The target was glutathione S-transferase.

Target sequence: MTIELHYWPTPNGWKISIALEEMGLPYNTHFVNIGAGDQFKPDFLKIAPNNRMPAIVDPDGPDGTPISIFESGAILQYLARKTGQFYGETERDRVAVDQWLMWQMGGLGPMAGQAHHFLKYAPAMEPPNDLPYAKDRYRNETARLLGVMNKQLAENRFVAGEFYSIADMAIWPWASLWEGQEQRLDDKPHLARWLDEVGARPAVQKGRALAADQRSDVTTDREAQKVLFGKRD

Starting minibinder: MTEEERNEELRRLDAELDELQDEFFGLIDEALEVPAGSSEWARLADEQMLVMERIFRVRRAIRRLETGDDSDDDLVANLADY

The predicted pose of the binder on its target:
Amino acid sequence: MTIELHYWPTPNGWKISIALEEMGLPYNTHFVNIGAGDQFKPDFLKIAPNNRMPAIVDPDGPDGTPISIFESGAILQYLARKTGQFYGETERDRVAVDQWLMWQMGGLGPMAGQAHHFLKYAPAMEPPNDLPYAKDRYRNETARLLGVMNKQLAENRFVAGEFYSIADMAIWPWASLWEGQEQRLDDKPHLARWLDEVGARPAVQKGRALAADQRSDVTTDREAQKVLFGKRD
Amino acid sequence: MTEEERNEELRRLDAELDELQDEFFGLIDEALEVPAGSSEWARLADEQMLVMERIFRVRRAIRRLETGDDSDDDLVANLADY
Repeated sequence: MTIELHYWPTPNGWKISIALEEMGLPYNTHFVNIGAGDQFKPDFLKIAPNNRMPAIVDPDGPDGTPISIFESGAILQYLARKTGQFYGETERDRVAVDQWLMWQMGGLGPMAGQAHHFLKYAPAMEPPNDLPYAKDRYRNETARLLGVMNKQLAENRFVAGEFYSIADMAIWPWASLWEGQEQRLDDKPHLARWLDEVGARPAVQKGRALAADQRSDVTTDREAQKVLFGKRD
Repeated sequence: MTEEERNEELRRLDAELDELQDEFFGLIDEALEVPAGSSEWARLADEQMLVMERIFRVRRAIRRLETGDDSDDDLVANLADY
């Protein structure tokens, strides 16, 4: 029974590689090279109609039949239910986990991602797109969201309470990129503590390194390089 | 024009793509040597994403030269979406 992970090394991909490592689930990795347009291939679209990784296929799904799942939040919820891990112990715990998971999916992820885009990527384009209003808008909203999280973490060890959960796995990849989002960490000591604590977990370190684990075959194999980076013949 | 000029530019872009790939993996290796969640980690992860944006740009330039088509094909995703 081996989960098939469709993956690229990005913050949303890391949510799932971290979760699989935390839960001790065996998995095979299929690279979806977004630089090469792999996300638009017909076989991938059958699994992920929104044309985005991460996605999984579990051959041992509900009722013993295969299931494919897209949306990182839904994947996390599925894996937590399947394993009975990292989803709290009570229904109140699960409501708390779901609140913060949805907060990440609809708030932090999209807003921090736009902050990265307008602060770092757009000005680096050719020709440059320097858009002061967009920069301010997304920098400030990201700052607000991280402030909300810092206050939550002042009274809780992890984001949903005193237990580590799939909500932490969803948030950590994005929150760990605070510097490129032009955020301050020195005024957010509880967030800083949480970043260090979650980041020190072996499963987080392994999940973040997933592409690196396969690098030697990729860097010496011209055909694998075409797959990973979308290189020409 | 010329087929010769196109072929020379394609070779240059291929070489640039190779350099960017080496840089991408070098940044991954470097990130494994720093504490996860540190400011060094955040900076290296940001650099990895910037290298991917440059890879997207080079691949778009290659396709433009190969097909003559500069259509807005959204193959290059905003990394914010991933």

All structures and effects described here were computed, and none was measured experimentally.

Trial 1 made the change Y82R at the binder's C-terminus, where the tyrosine lay against target T10, I34, R52 and M53 and hydrogen-bonded to Q39 and, through its backbone, to T10 and N12. Predicted binding was reduced relative to the start, which remained the running best. The variant could not be placed reliably, but a positive charge beside target R52 may have been unfavorable.

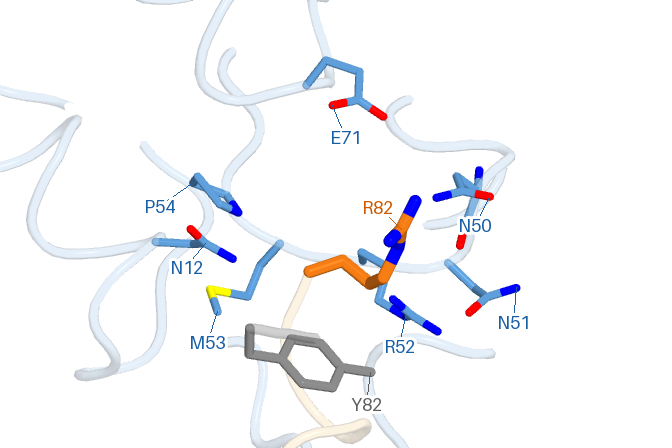
Y82R overlaid on the earlier pose near target N12, R52 and M53, with the old side chain in gray, the new one in orange and target residues in blue. Throughout, dashed lines are the polar contacts of just the one model drawn; the text follows the consensus of the predictions, so the two can differ.

In trial 2, L17E replaced a leucine in the binder's first helix that rested on target K231. The change was predicted to be neutral and was not kept. The pose was too uncertain to show whether the glutamate paired with that lysine.

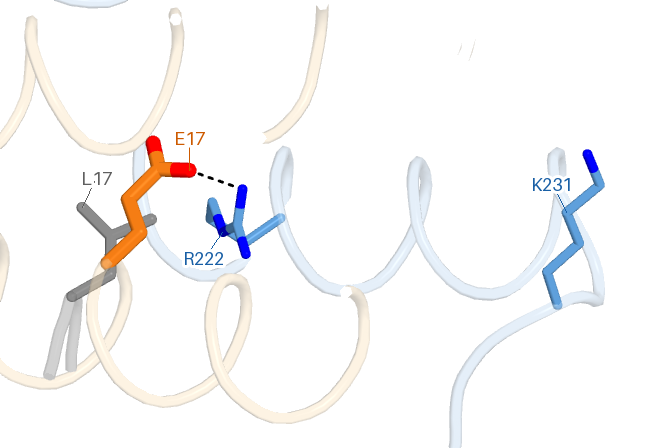
L17E with target R222 and K231.

Trial 3, Q21S, shortened a first-helix glutamine that touched target Q225 and F229. Predicted binding was unchanged, and the running best stayed. Serine still reached F229, suggesting that the Q225 contact contributed little.

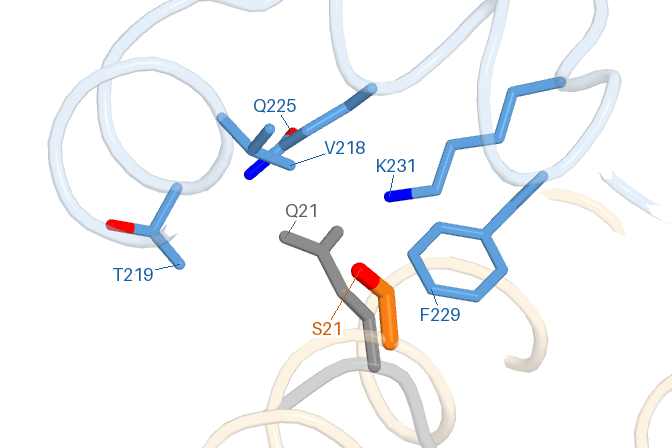
Q21S beside target Q225 and F229.

Trial 4 replaced the same glutamine with a hydrophobic residue, Q21L. Predicted affinity decreased, and the change was dropped. No dependable pose emerged; since serine was tolerated, the position may prefer a polar side chain.

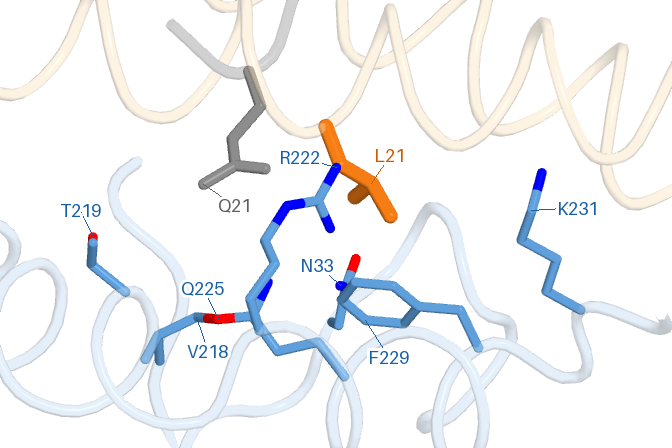
Q21L among target V218, Q225 and F229.

Trial 5 combined A45Y+D81Y. Binder A45, in the second helix, only grazed target W14 and L177, while binder D81, in the third, formed a salt bridge with target R52. Predicted binding was greatly improved, and the variant became the running best. Y45 packed against target P11, W14 and L177, and Y81 lay on target R52 with a backbone hydrogen bond to N12. Binder D46 gained a hydrogen bond to target Y121, while it and binder L50 lost contact with target K120. The rings probably filled underused space, notably the hydrophobic patch facing position 45, but neither change was tested alone.

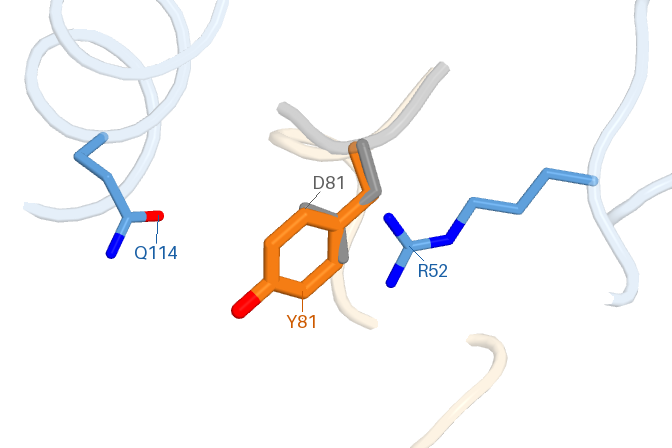
D81Y with target R52 and Q114.

In trial 6, N78H+Y82L altered a third-helix asparagine that brushed target H117 and the terminal tyrosine seated among target T10, I34, R52 and M53. The pair was predicted to be neutral and was not carried forward. The pose shifted: H78 lightly touched target H117 and Y121, L82 moved to target G113, and binder Y81 left target R52 for T10 and I34. The neighboring tyrosine may thus have compensated for the lost ring.

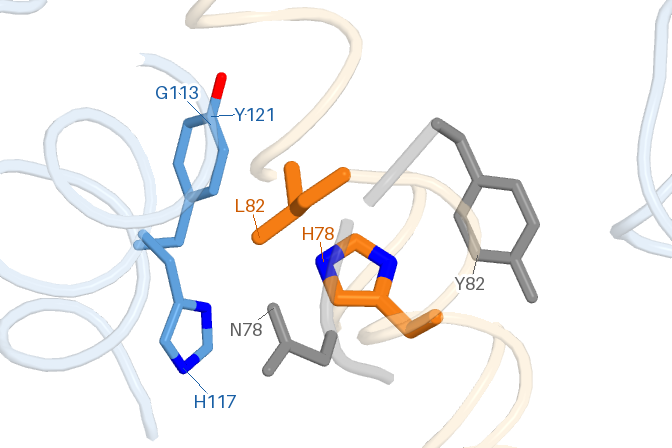
N78H+Y82L near target G113, H117 and Y121, with the old binder overlaid on the new pose.

Trial 7, A42Q, lengthened a second-helix alanine that touched target L177. Predicted affinity increased, and the change joined the running best. Glutamine lay along target S176 to E179 and hydrogen-bonded to the backbone of S176, W178 and E179. An amide able to reach these main-chain groups apparently outweighed the loss of first-helix contacts with target L228 and F229.

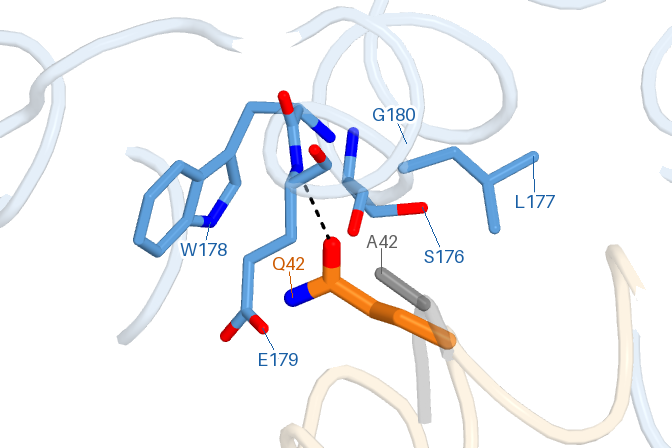
A42Q alongside target S176 to G180.

Trial 8 applied R59N to a second-helix arginine resting on target A36. Predicted binding stayed about the same, so arginine was retained. Asparagine hydrogen-bonded to the backbone of target G35, perhaps an even exchange of modest contacts.

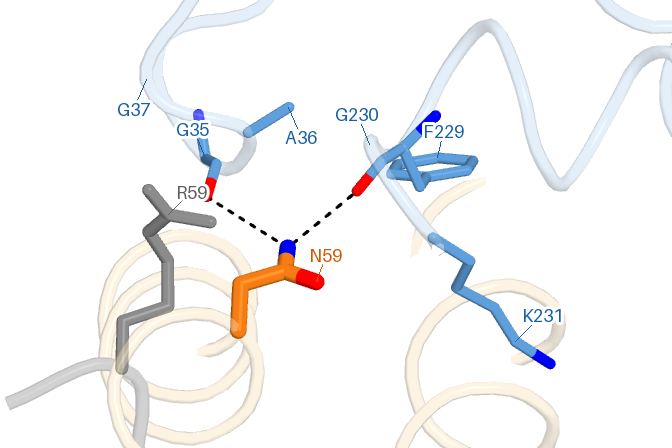
R59N near target G35, A36 and G37.

Trial 9 paired D29M+R57T. Binder D29, in the first helix, formed a salt bridge with target R215, and binder R57, in the second, only just reached target E126. By the model, the variant was far less likely to bind, and it was discarded. It had no reliable pose. Loss of the salt bridge was a plausible cause, although the two changes could not be separated.

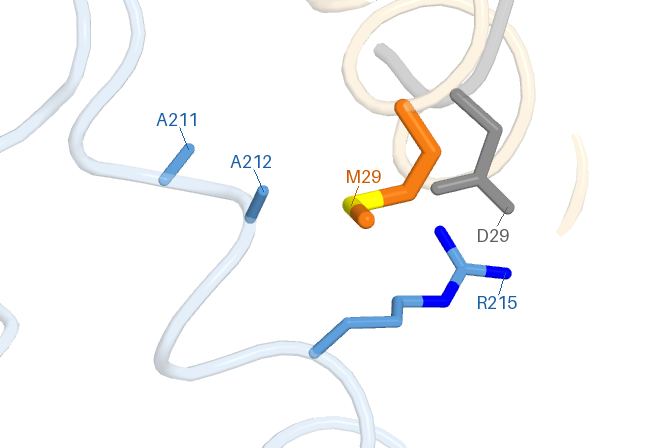
D29M overlaid on the earlier pose, with target A211, A212 and R215.

In trial 10, L79F enlarged a third-helix leucine that touched target I34. The change was predicted to be deleterious and was set aside. Phenylalanine found no stable partner, binder Y82 lost contact with target M53, and binder W41 with target S176. The bulkier ring may have disturbed how the binder was seated.

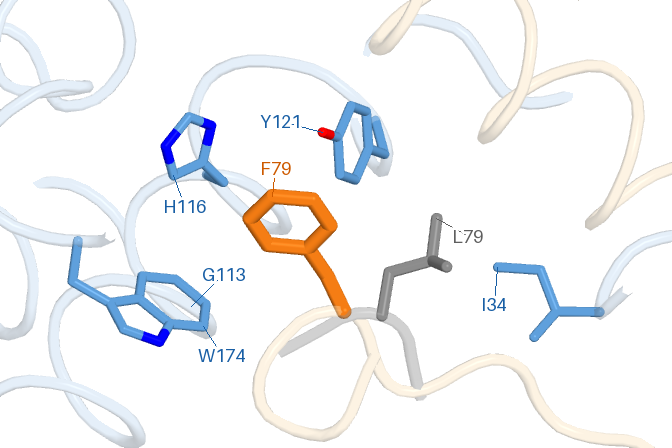
L79F with target I34, G113, Y121 and W174.

Trial 11 introduced Q42T+I62Y in the second helix. Binder Q42 held the hydrogen bonds to the target backbone around W178, whereas I62 had no consistent contact. Predicted binding was reduced, and neither change was kept. T42 touched target L177 and E179 without those bonds, and Y62 remained unengaged. Threonine was probably too short, though an effect of I62Y could not be excluded.

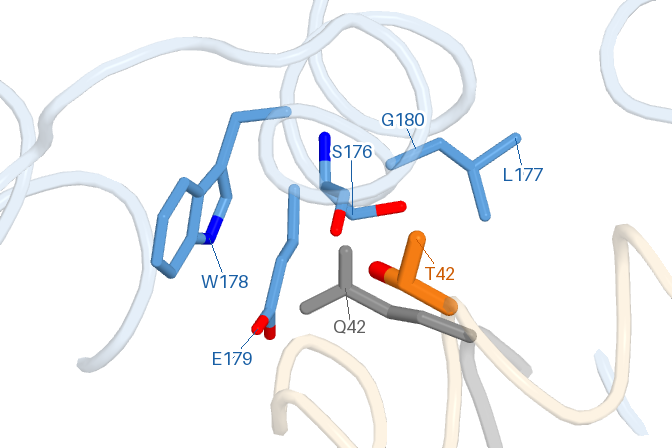
Q42T facing target S176 to G180.

Trial 12 exchanged that hydrogen-bonding glutamine alone, as Q42F. Predicted affinity decreased sharply, and glutamine stayed. Phenylalanine lay on target S176 and L177 but made no hydrogen bonds, and binder S39 lost its bond to target E179. A large nonpolar ring seemed poorly suited to this stretch of polar backbone.

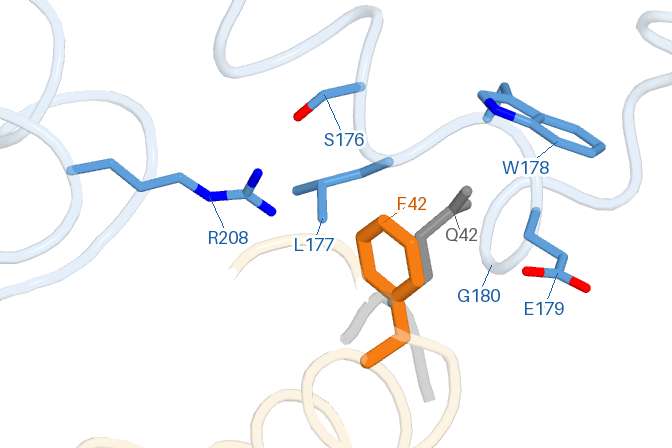
Q42F with target S176, L177, E179 and R208.

In trial 13, D14Y+R59F replaced a first-helix aspartate salt-bridged to target R232 and the arginine on target A36. The combination was predicted to be strongly deleterious and was not adopted. Its placement was uncertain. Because R59N had been tolerated, losing arginine was an unlikely explanation by itself; the broken salt bridge or the bulk of either ring could have been responsible.

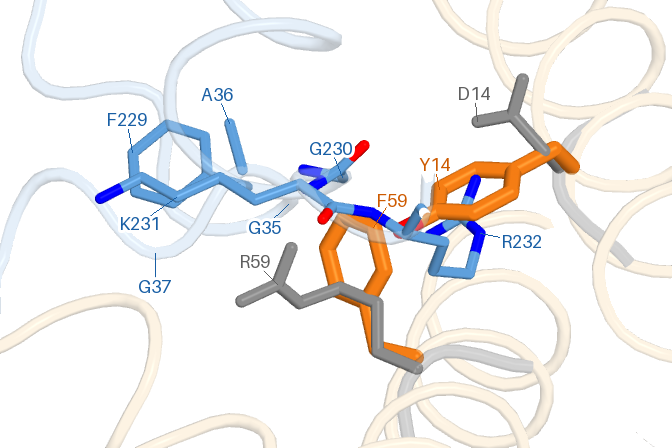
D14Y+R59F overlaid on the earlier pose, near target G35, A36 and R232.

Trial 14, E66R, reversed the charge of a second-helix residue that had no steady partner in the running best. Predicted binding was unchanged, and glutamate was retained. Arginine also failed to engage the target, consistent with a peripheral position in that pose.

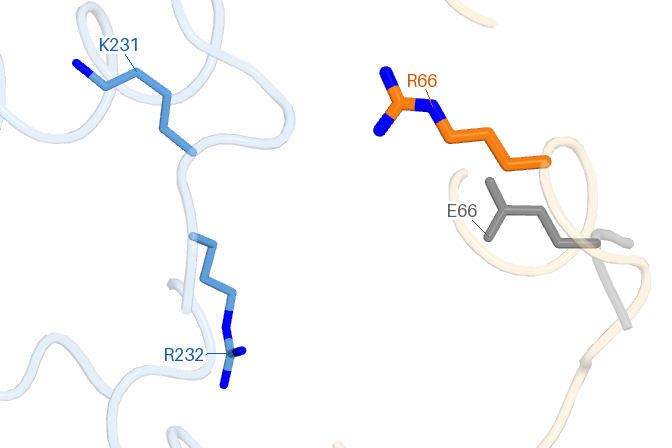
E66R with target K231 and R232.

Trial 15, L50A, trimmed a second-helix leucine packed against target Y121. The model rated this variant much less likely to bind, leaving the running best in place. Alanine only skimmed target Y121 and A124, suggesting that hydrophobic cover of the tyrosine ring mattered.

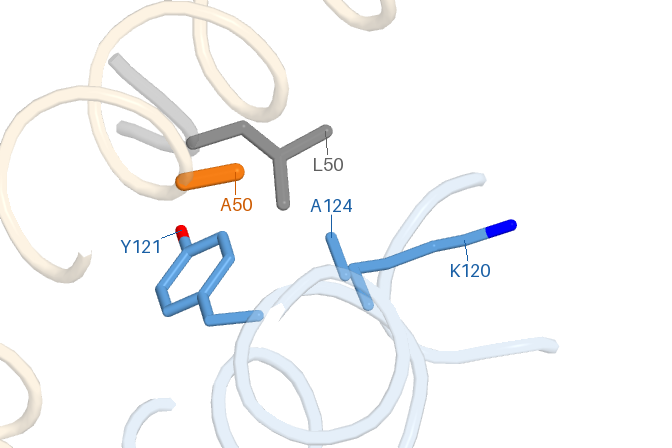
L50A opposite target K120, Y121 and A124.

In trial 16, L79E put a charge in place of the leucine touching target I34. The change was predicted to be neutral and was not kept. Glutamate made only glancing contact with target N12 and W174. The I34 contact therefore appeared dispensable, which pointed to ring size or shape as the difficulty with L79F.

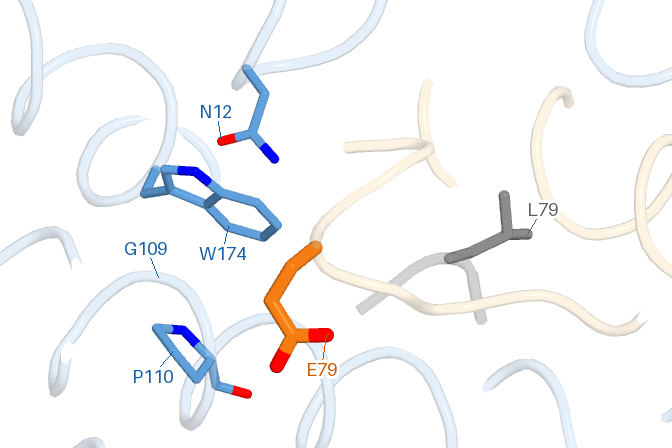
L79E near target N12 and W174, with the old binder overlaid on the new pose.

Trial 17, E53V, replaced a second-helix glutamate lying against target Y121. Predicted affinity increased greatly, and the variant became the running best. Valine packed on both Y121 and A124 of the target. Binder V76 also reached Y121, and binder A36 and L75 met target W172 and F40, respectively, while binder D46 lost its hydrogen bonds to target H116 and Y121. A compact hydrophobic side chain probably suited this surface better than a carboxylate, which is costly to remove from water.

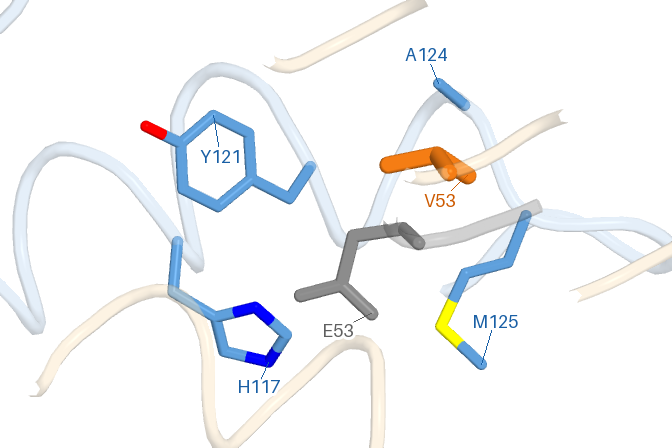
E53V with target H117, Y121, A124 and M125.

The best design overall carried A42Q+A45Y+E53V+D81Y. Its predicted binding was greatly improved over the start, and its interface was modelled with confidence.

Final sequence: MTEEERNEELRRLDAELDELQDEFFGLIDEALEVPAGSSEWQRLYDEQMLVMVRIFRVRRAIRRLETGDDSDDDLVANLAYY

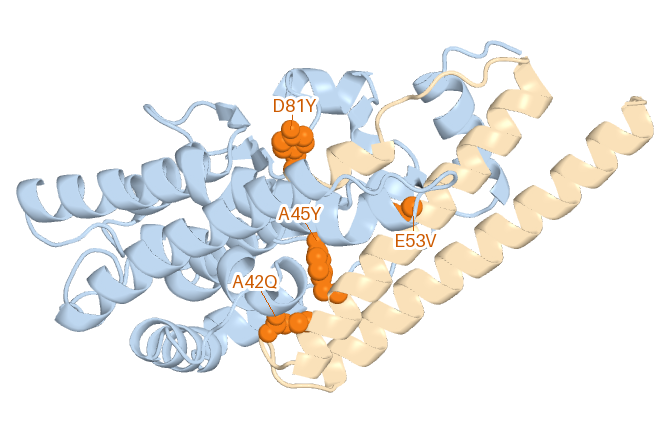
The final complex, with the target in pale blue, the binder in pale orange and the side chains of A42Q+A45Y+E53V+D81Y as orange spheres.

Taken together, the predictions favored a binder whose second helix covered target Y121 and A124 with hydrophobic side chains, leucine at position 50 and valine at 53, and whose glutamine at 42 reached the backbone of target S176, W178 and E179. Tyrosines at binder positions 45 and 81 were favored as a pair, the first on target P11, W14 and L177 and the second on target R52. An aromatic ring near target T10 and I34, normally binder Y82, also appeared useful. Binder positions 17, 21, 59, 66 and 79 each accepted a polar or charged replacement without predicted gain.

The predictions disfavored alanine at binder position 50, phenylalanine at 42 or 79, leucine at 21 and arginine at 82. They also argued for caution with threonine at 42 and with removing binder D14 or D29, which had paired with target arginines, although that evidence came only from double changes.